# A nanobody against an archaeal PUA-like domain

The binder covers a surface made of the target's N-terminal strand, neighboring strands and a nearby stretch of short helices and loops, where hydrophobic side chains lie among lysines. The target comes from an archaeal rRNA small subunit methyltransferase F RNA-binding PUA-like domain-containing protein. Every structure and effect here is predicted, and none rests on a binding measurement.

Target sequence: MQKLKILNTREIKEISEKIKEQYSCDYDFSEYAVFMNRKNKIYLINKDIGNIKFDKLRIDALGLYFGEVNVGKVRFSIEGSQIIGEIAEKNVLELDDKQSRDWMSGIDLDVKTDMEGFVIVKNKEDFLGCGKVVDSKLLNYVPKTRRV

Starting nanobody: QVQLVESGGGLVQPGGSLRLSCAASGSIRRLNNVGWYRQAPGKQRELVAHIISGALPKYADSVKGRFTISRDNAKNTVYLQMNSLKPEDTAVYYCNEIKEVLVDDDGEITPIPTSWGQGTQVTVSS

Here is the predicted structure of the unmutated complex.
Amino acid sequence: MQKLKILNTREIKEISEKIKEQYSCDYDFSEYAVFMNRKNKIYLINKDIGNIKFDKLRIDALGLYFGEVNVGKVRFSIEGSQIIGEIAEKNVLELDDKQSRDWMSGIDLDVKTDMEGFVIVKNKEDFLGCGKVVDSKLLNYVPKTRRV
Amino acid sequence: QVQLVESGGGLVQPGGSLRLSCAASGSIRRLNNVGWYRQAPGKQRELVAHIISGALPKYADSVKGRFTISRDNAKNTVYLQMNSLKPEDTAVYYCNEIKEVLVDDDGEITPIPTSWGQGTQVTVSS
Repeated sequence: MQKLKILNTREIKEISEKIKEQYSCDYDFSEYAVFMNRKNKIYLINKDIGNIKFDKLRIDALGLYFGEVNVGKVRFSIEGSQIIGEIAEKNVLELDDKQSRDWMSGIDLDVKTDMEGFVIVKNKEDFLGCGKVVDSKLLNYVPKTRRV
Repeated sequence: QVQLVESGGGLVQPGGSLRLSCAASGSIRRLNNVGWYRQAPGKQRELVAHIISGALPKYADSVKGRFTISRDNAKNTVYLQMNSLKPEDTAVYYCNEIKEVLVDDDGEITPIPTSWGQGTQVTVSS
């Protein structure tokens, strides 16, 4: 069992504002109940499901893990990057096929980009999570359990 | 300054209906997430229904199909419509704002109660 705080309208708006600053997009959480644990991890429960265990095959026991608020920024999960990546207008870093394989293996990448900080990682039509660009190195946050 | 006030209780015959209201006194913020509870004499307080913004309402098995929880945002009020009332529904009914929940390994959500108001008495007798 885990204790979660239900976010109110103002708290949800603050998260949307961070996303807008980072990715130049407007995301409306209205289709979800939004929860946060004490480690600032954000979980979404889709209201259309009614009973979340019915659809938990690809989602952890707490619903859809969306991302985490870290030092005023949002760092997305793989699933969160799939939601936001579809509408993001900046800070989306495209990888080629070789880079994508290394990324999904948990490897930090050398990248040529003017981007800095958190980025959504993409290969073709696939969003592969979130990384952090520091001095032309893309730091890997792919969870050990999701590496291939 | 902000507390929840229950109303709408009363004496009804079996098969009758009542609508309970849950409103915030000093109402500067919206009631989005509310649970209704009841306590019969000598028994533990039990969750009857809850409504969480973004999720479908949930009901205790003993009241499914008979009770409906709803929200009127214009009046900042949450209702519990109770139909087909039975003597075993006799209890003091309380509403409670839900700020935190427990989530089990199956993803089932259980509200964590906060402070309790006075409640409203519902008595179902012939």

Numbering runs sequentially along each chain, without an antibody scheme. At the start, the binder's CDR3 lies alongside the target's N-terminal strand, with K99, V101 and V103 hydrogen-bonding backbone to backbone with target I6, L4 and Q2. Binder N33 in CDR1 and I52 in CDR2 also meet target I6. Each step modifies the best design so far and is compared with it; substitutions are always in the binder.

## CDR3 and its surroundings

Step 1 makes G107N in CDR3, and the prediction is essentially unchanged. Asparagine, like glycine, only grazes target A61, so the added amide appears to find no useful partner. The starting design stays.

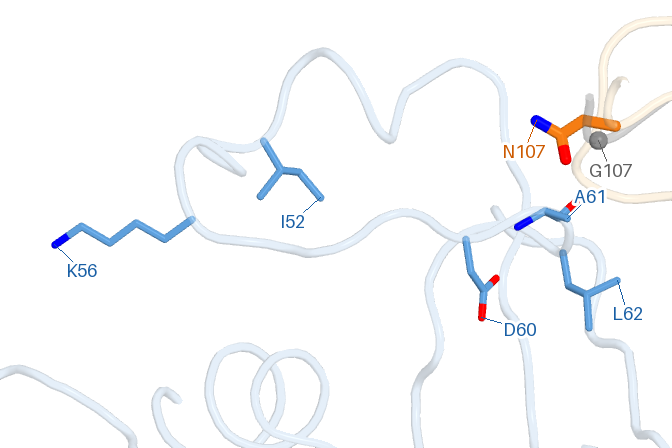
G107N near target K56, D60, A61 and L62, with the old side chain gray, the new one orange and target residues blue. The close-ups each come from a single predicted structure, whose polar contacts are dashed; the description keeps to bonds found in a majority of the models.

Step 2, L102V in CDR3, is predicted to weaken binding. Leucine rests against target M1 and K3, whereas the valine variant cannot be placed reliably. The shorter side chain may fail to reach the methionine and the aliphatic stem of the lysine, and leucine is retained.

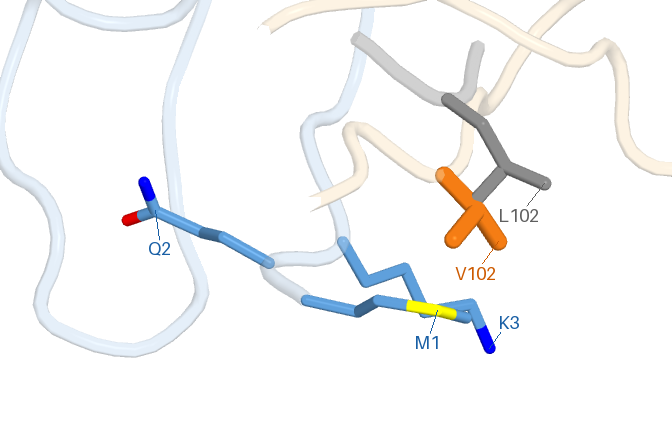
L102V beside target M1, Q2 and K3.

Step 3 pairs I52T in CDR2 with G107I in CDR3 and comes out behind in the prediction. Binder I52 had contacted target I6, and G107 had skimmed A61; the variant has no dependable binding mode. Either a loss of hydrophobic surface or new bulk in the loop could be responsible, and neither substitution is kept.

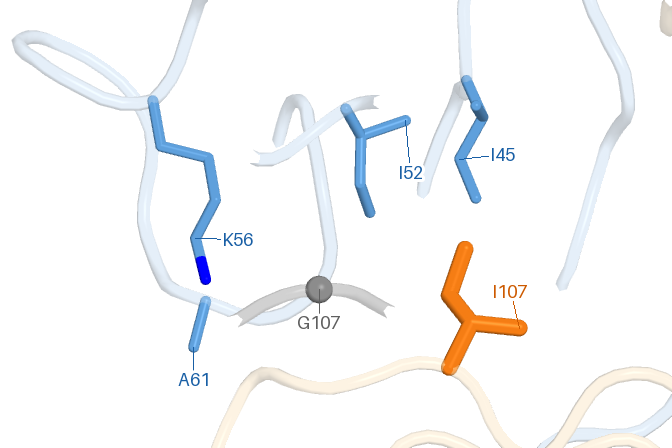
G107I laid onto the earlier design's pose, near target I45, I52, K56 and A61.

## CDR2 and the flanks of the paired strand

With L56Y and K58N, both in CDR2, the modelled interface improves in step 4. Leucine had met target G50; tyrosine lies against K47, G50 and L57 and hydrogen-bonds to the backbone of N46 and K47. Binder residue 58, formerly just within reach of G50, now hydrogen-bonds to the backbone of target D55.

The pose also shifts: binder K64 gains a salt bridge with target D55, binder I109 meets target I59, and binder I98 draws away from target I6. Removing a positive charge may suit this lysine-rich surface, but the two effects cannot be separated here. This becomes the best design so far.

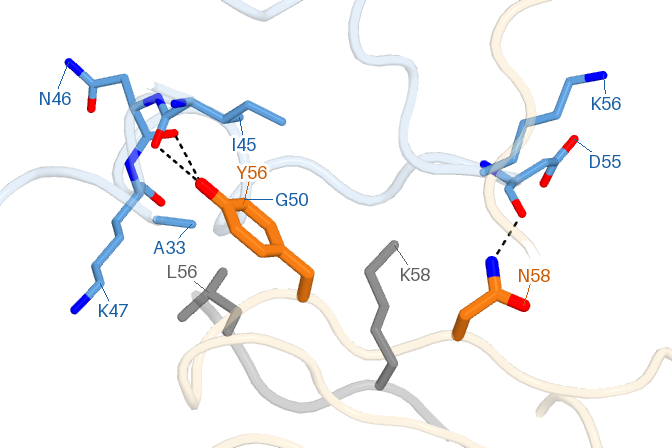
L56Y and K58N with target A33, I45, N46, K47, G50, D55 and K56.

The calculation disfavors step 5, N32Y in CDR1 with K99D in CDR3. Binder N32 had brushed target T9, and K99 had paired through its backbone with I6; no trustworthy complex emerges for the variant. Aspartate is a poor strand former and might disturb that pairing, though the bulky tyrosine could equally be at fault. Both are dropped.

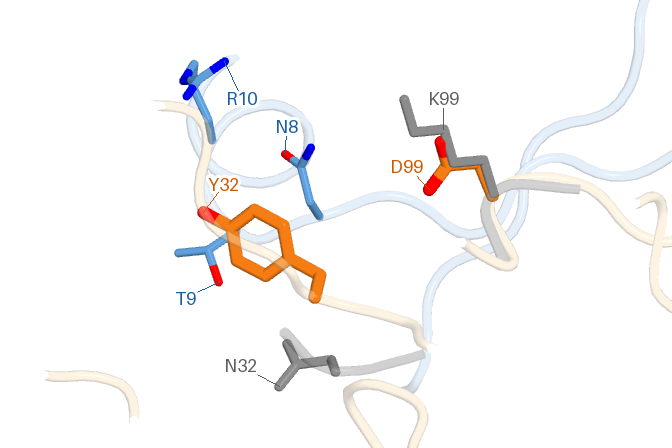
K99D and N32Y near target N8, T9 and R10.

Step 6 introduces I98W in CDR3 and comes out level in the prediction. The large ring makes only the same glancing contact with target I6. Binder L47 and H50 gain contacts around target F54, while the K64 salt bridge and the contacts of binder I52 with I6 and Y56 with G50 disappear. Gains and losses seem to cancel, and I98 stays.

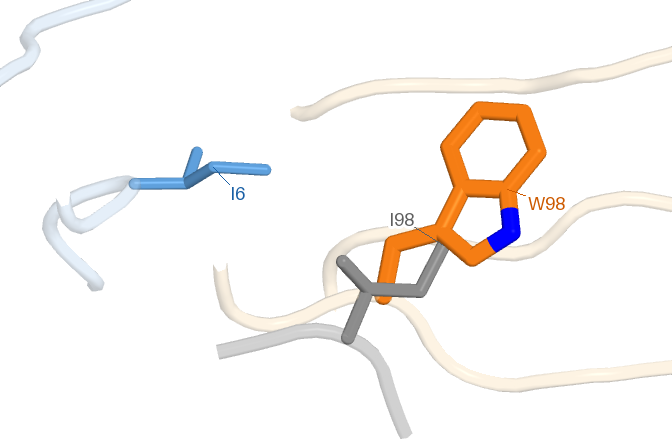
I98W next to target I6.

In step 7, P57I in CDR2 and K99L in CDR3 are together predicted to strengthen binding. Residue 57 remains peripheral, trading a faint contact with target G50 for faint ones with target I52 and K53. L99 keeps the backbone bond to I6, and binder Y56 gains target I45 and I49. Releasing the proline's constraint may let CDR2 settle, or losing another positive charge may help; neither is tested alone. Both are carried forward.

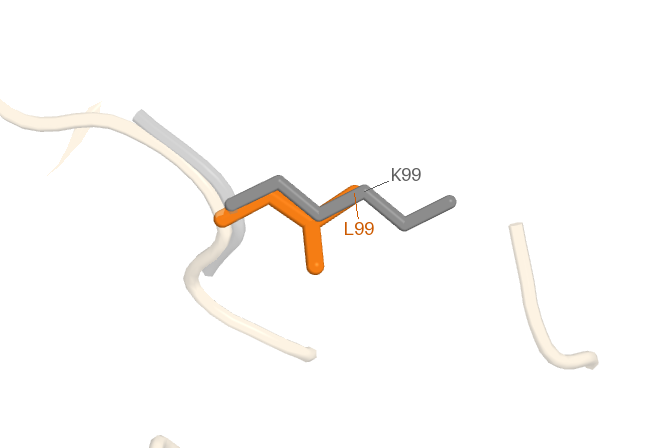
K99L, with no target residue close enough to be drawn.

## CDR3 along the target's loop and N-terminus

D106S in CDR3, step 8, leaves predicted binding about where it was. Serine preserves the backbone hydrogen bond to target R58, although binder Y56 loses touch with I49. The acidic side chain therefore seems dispensable despite the nearby arginine. The best design so far is unchanged.

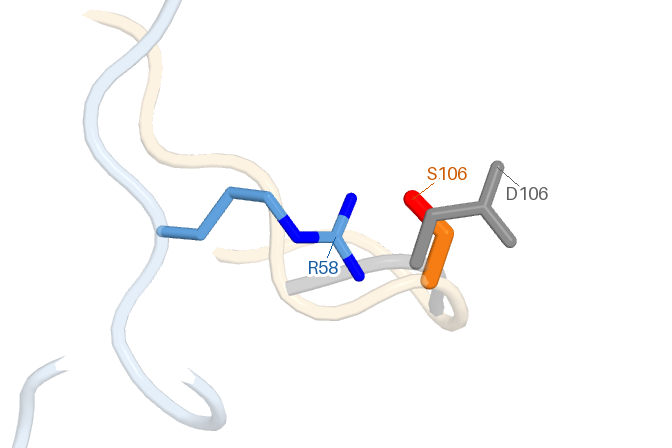
D106S beside target R58.

Step 9 combines A55Q in CDR2 with E108W in CDR3, and the modelled interface deteriorates. Glutamine meets target K47 as alanine did. Tryptophan spreads over target K53, K56, L57 and R58, but gives up the salt bridge that glutamate made with R58. Binder L47 and A60 also reach target F54. The added contact may not repay the lost charge pairing, though A55Q could contribute, and the pair is set aside.

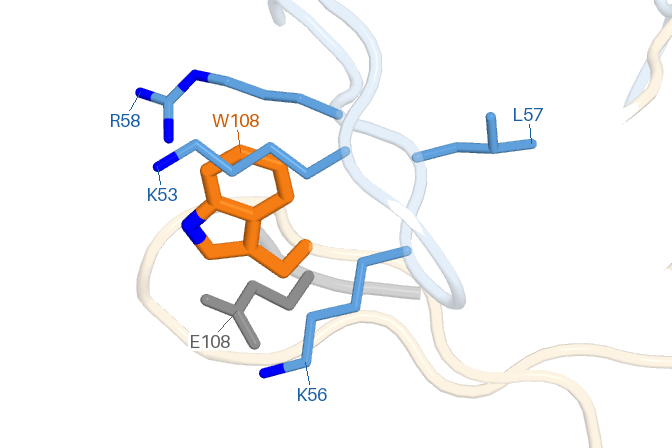
E108W among target K53, K56, L57 and R58.

I109L and I112R, the CDR3 substitutions of step 10, fall far behind in the prediction. I109 had bonded backbone to backbone with target L57 and nestled against L57 and I59, while I112 lay along K3. The variant yields no credible placement. Leucine may fit the hydrophobic patch less well, and arginine may be repelled by the lysine; both isoleucines remain.

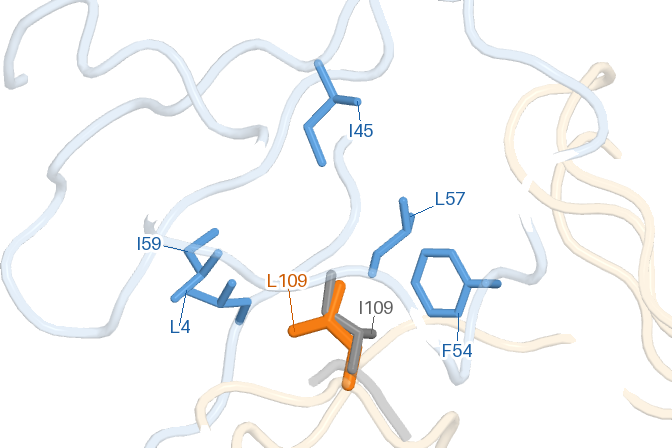
I109L with target L4, I45, F54, L57 and I59.

Step 11, N32G in CDR1 plus V101E in CDR3, is strongly disfavored by the calculation. N32 had only skimmed target T9, but V101 had paired with the backbone of L4 and pressed against I6 and F35. The variant's position on the target is uncertain. A carboxylate in that nonpolar spot is the likelier cause, though the glycine is not tested separately. Neither is adopted.

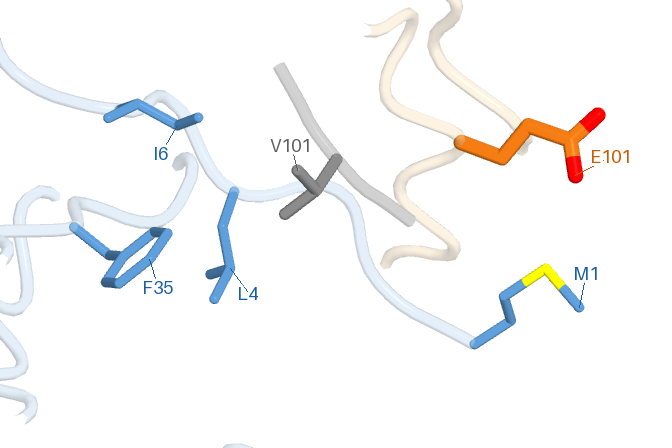
V101E laid onto the earlier design's pose, near target M1, L4, I6 and F35.

Step 12 makes N33G in CDR1 and G107I in CDR3, which are predicted to weaken binding greatly. N33 had covered part of target I6, and G107 by this stage shares a backbone hydrogen bond with I59. No reliable complex is found. Isoleucine at 107 again accompanies a setback and may strain the loop, but it never appears alone, and removing the N33 side chain could also matter. The pair is discarded.

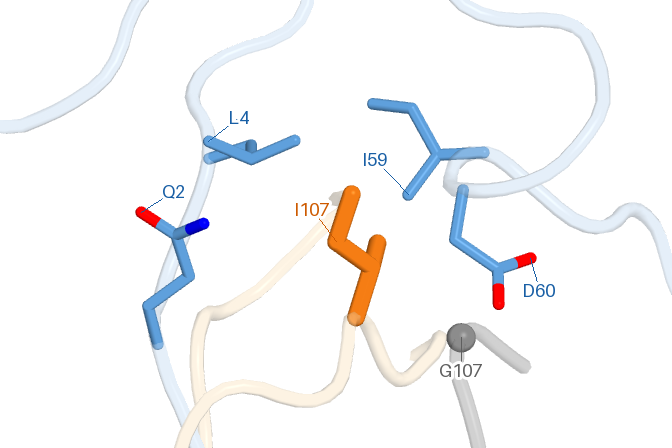
G107I laid onto the earlier design's pose, near target Q2, L4, I59 and D60.

For L102F in CDR3, step 13, the calculation shows no real preference. Phenylalanine covers target M1 and K3 as leucine does, while binder Y56 slips off I49. Taken with the valine result, this suggests that the position needs enough reach, with no further reward for a ring. Leucine stays.

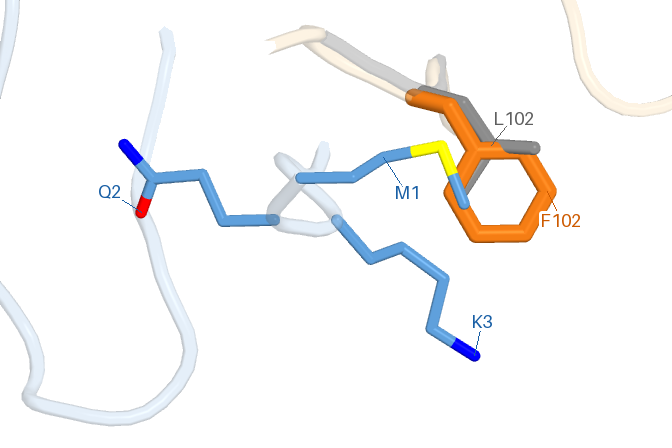
L102F beside target M1, Q2 and K3.

## CDR1 and CDR2 around target I6, F35 and I45

Under I52R and Y56E, both in CDR2, the modelled interface deteriorates sharply in step 14. Binder I52 had lightly contacted target I6 and L57. Y56 had lain among A33, I45, N46, K47, I49 and L57, with hydrogen bonds to the backbone of I45 through K47. The variant lacks a convincing pose, plausibly because it brings charges onto largely hydrophobic ground. Neither substitution is kept.

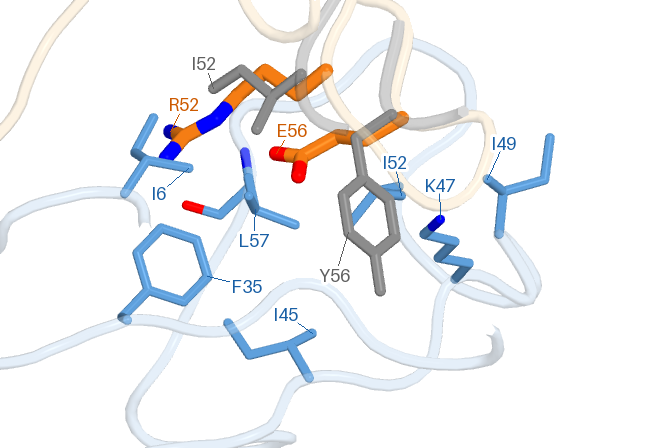
Y56E and I52R laid onto the earlier design's pose, with target I6, F35, I45, K47, I49, I52 and L57.

Step 15, Y56L, restores the original CDR2 residue and comes out far ahead in the prediction. Leucine gives up the tyrosine's hydrogen bonds and retains contact only with target I45 and K47. Meanwhile binder I52 gains target F35, and binder I98 returns to I6. The smaller side chain may allow closer seating on these hydrophobic residues. The gain in step 4 may thus have owed more to K58N, although the background has since changed. This is now the best design so far.

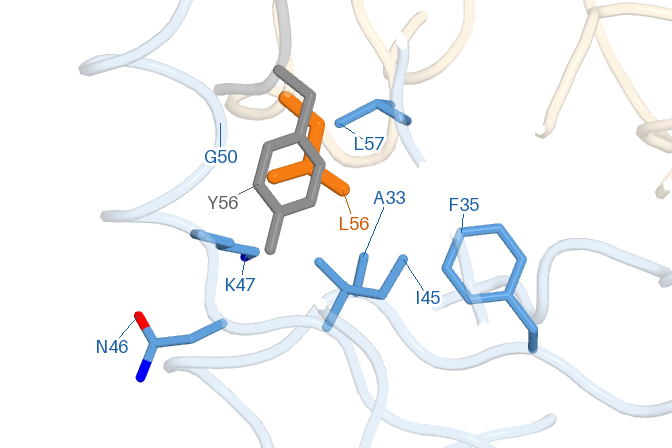
Y56L among target A33, F35, I45, N46, K47, G50 and L57.

Step 16 joins N33L in CDR1 to D104V in CDR3 and is heavily disfavored by the calculation. L33 keeps target I6 and adds F54, while V104 has a weaker hold on M1 than aspartate had. New contacts appear, including a salt bridge from binder D61 to target K53. However, binder I52, S53 and L56 lose target F35, A33 and I45, respectively. That displacement of CDR2 may outweigh the gains, and both substitutions are dropped.

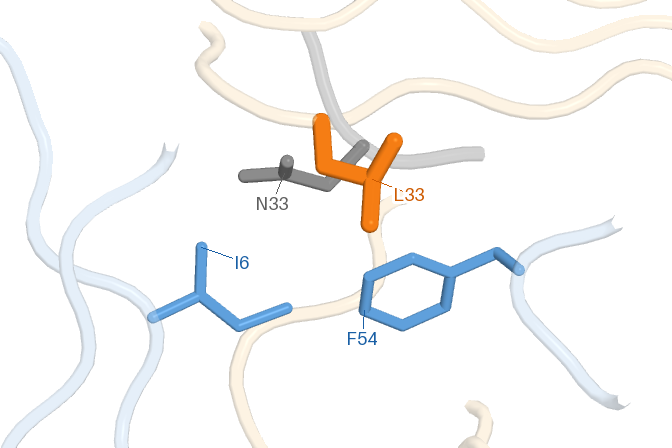
N33L beside target I6 and F54.

## The whole interface

The best design overall comes from step 15 and differs from the start by P57I, K58N and K99L. It is predicted to bind far better than the starting nanobody, with moderate confidence in the modelled interface.

Final nanobody: QVQLVESGGGLVQPGGSLRLSCAASGSIRRLNNVGWYRQAPGKQRELVAHIISGALINYADSVKGRFTISRDNAKNTVYLQMNSLKPEDTAVYYCNEILEVLVDDDGEITPIPTSWGQGTQVTVSS

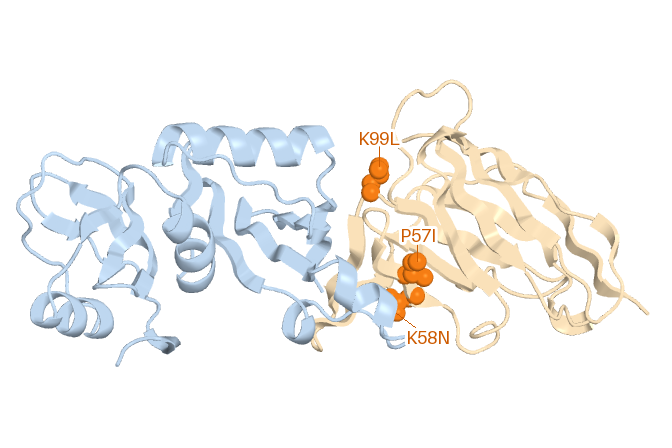
The whole final complex, with the target pale blue, the binder pale orange and the side chains that differ from the start as orange spheres.

The predictions favor a CDR3 that pairs through its backbone with two target segments: binder L99, V101 and V103 with I6, L4 and Q2, and binder G107 and I109 with I59 and L57. Nonpolar side chains accompany this pairing, with V101 against target I6 and F35, I109 against L57 and I59, and I112 along K3. Position 102 needs the reach of leucine or phenylalanine to cover M1 and K3.

In CDR2, the calculation prefers leucine to tyrosine at 56, against target I45 and K47, and the favored design has binder I52 on target I6 and F35. It also has a small polar N33, an acidic E108 near target K56 and R58, and neutral residues in place of the binder's lysines at 58 and 99.

The predictions argue against shortening residue 102 to valine. More tentatively, since the evidence comes from paired substitutions, they discourage charges at binder positions 52, 56, 101 and 112, isoleucine at 107, and bulky replacements that add local contacts at the expense of existing packing or a salt bridge.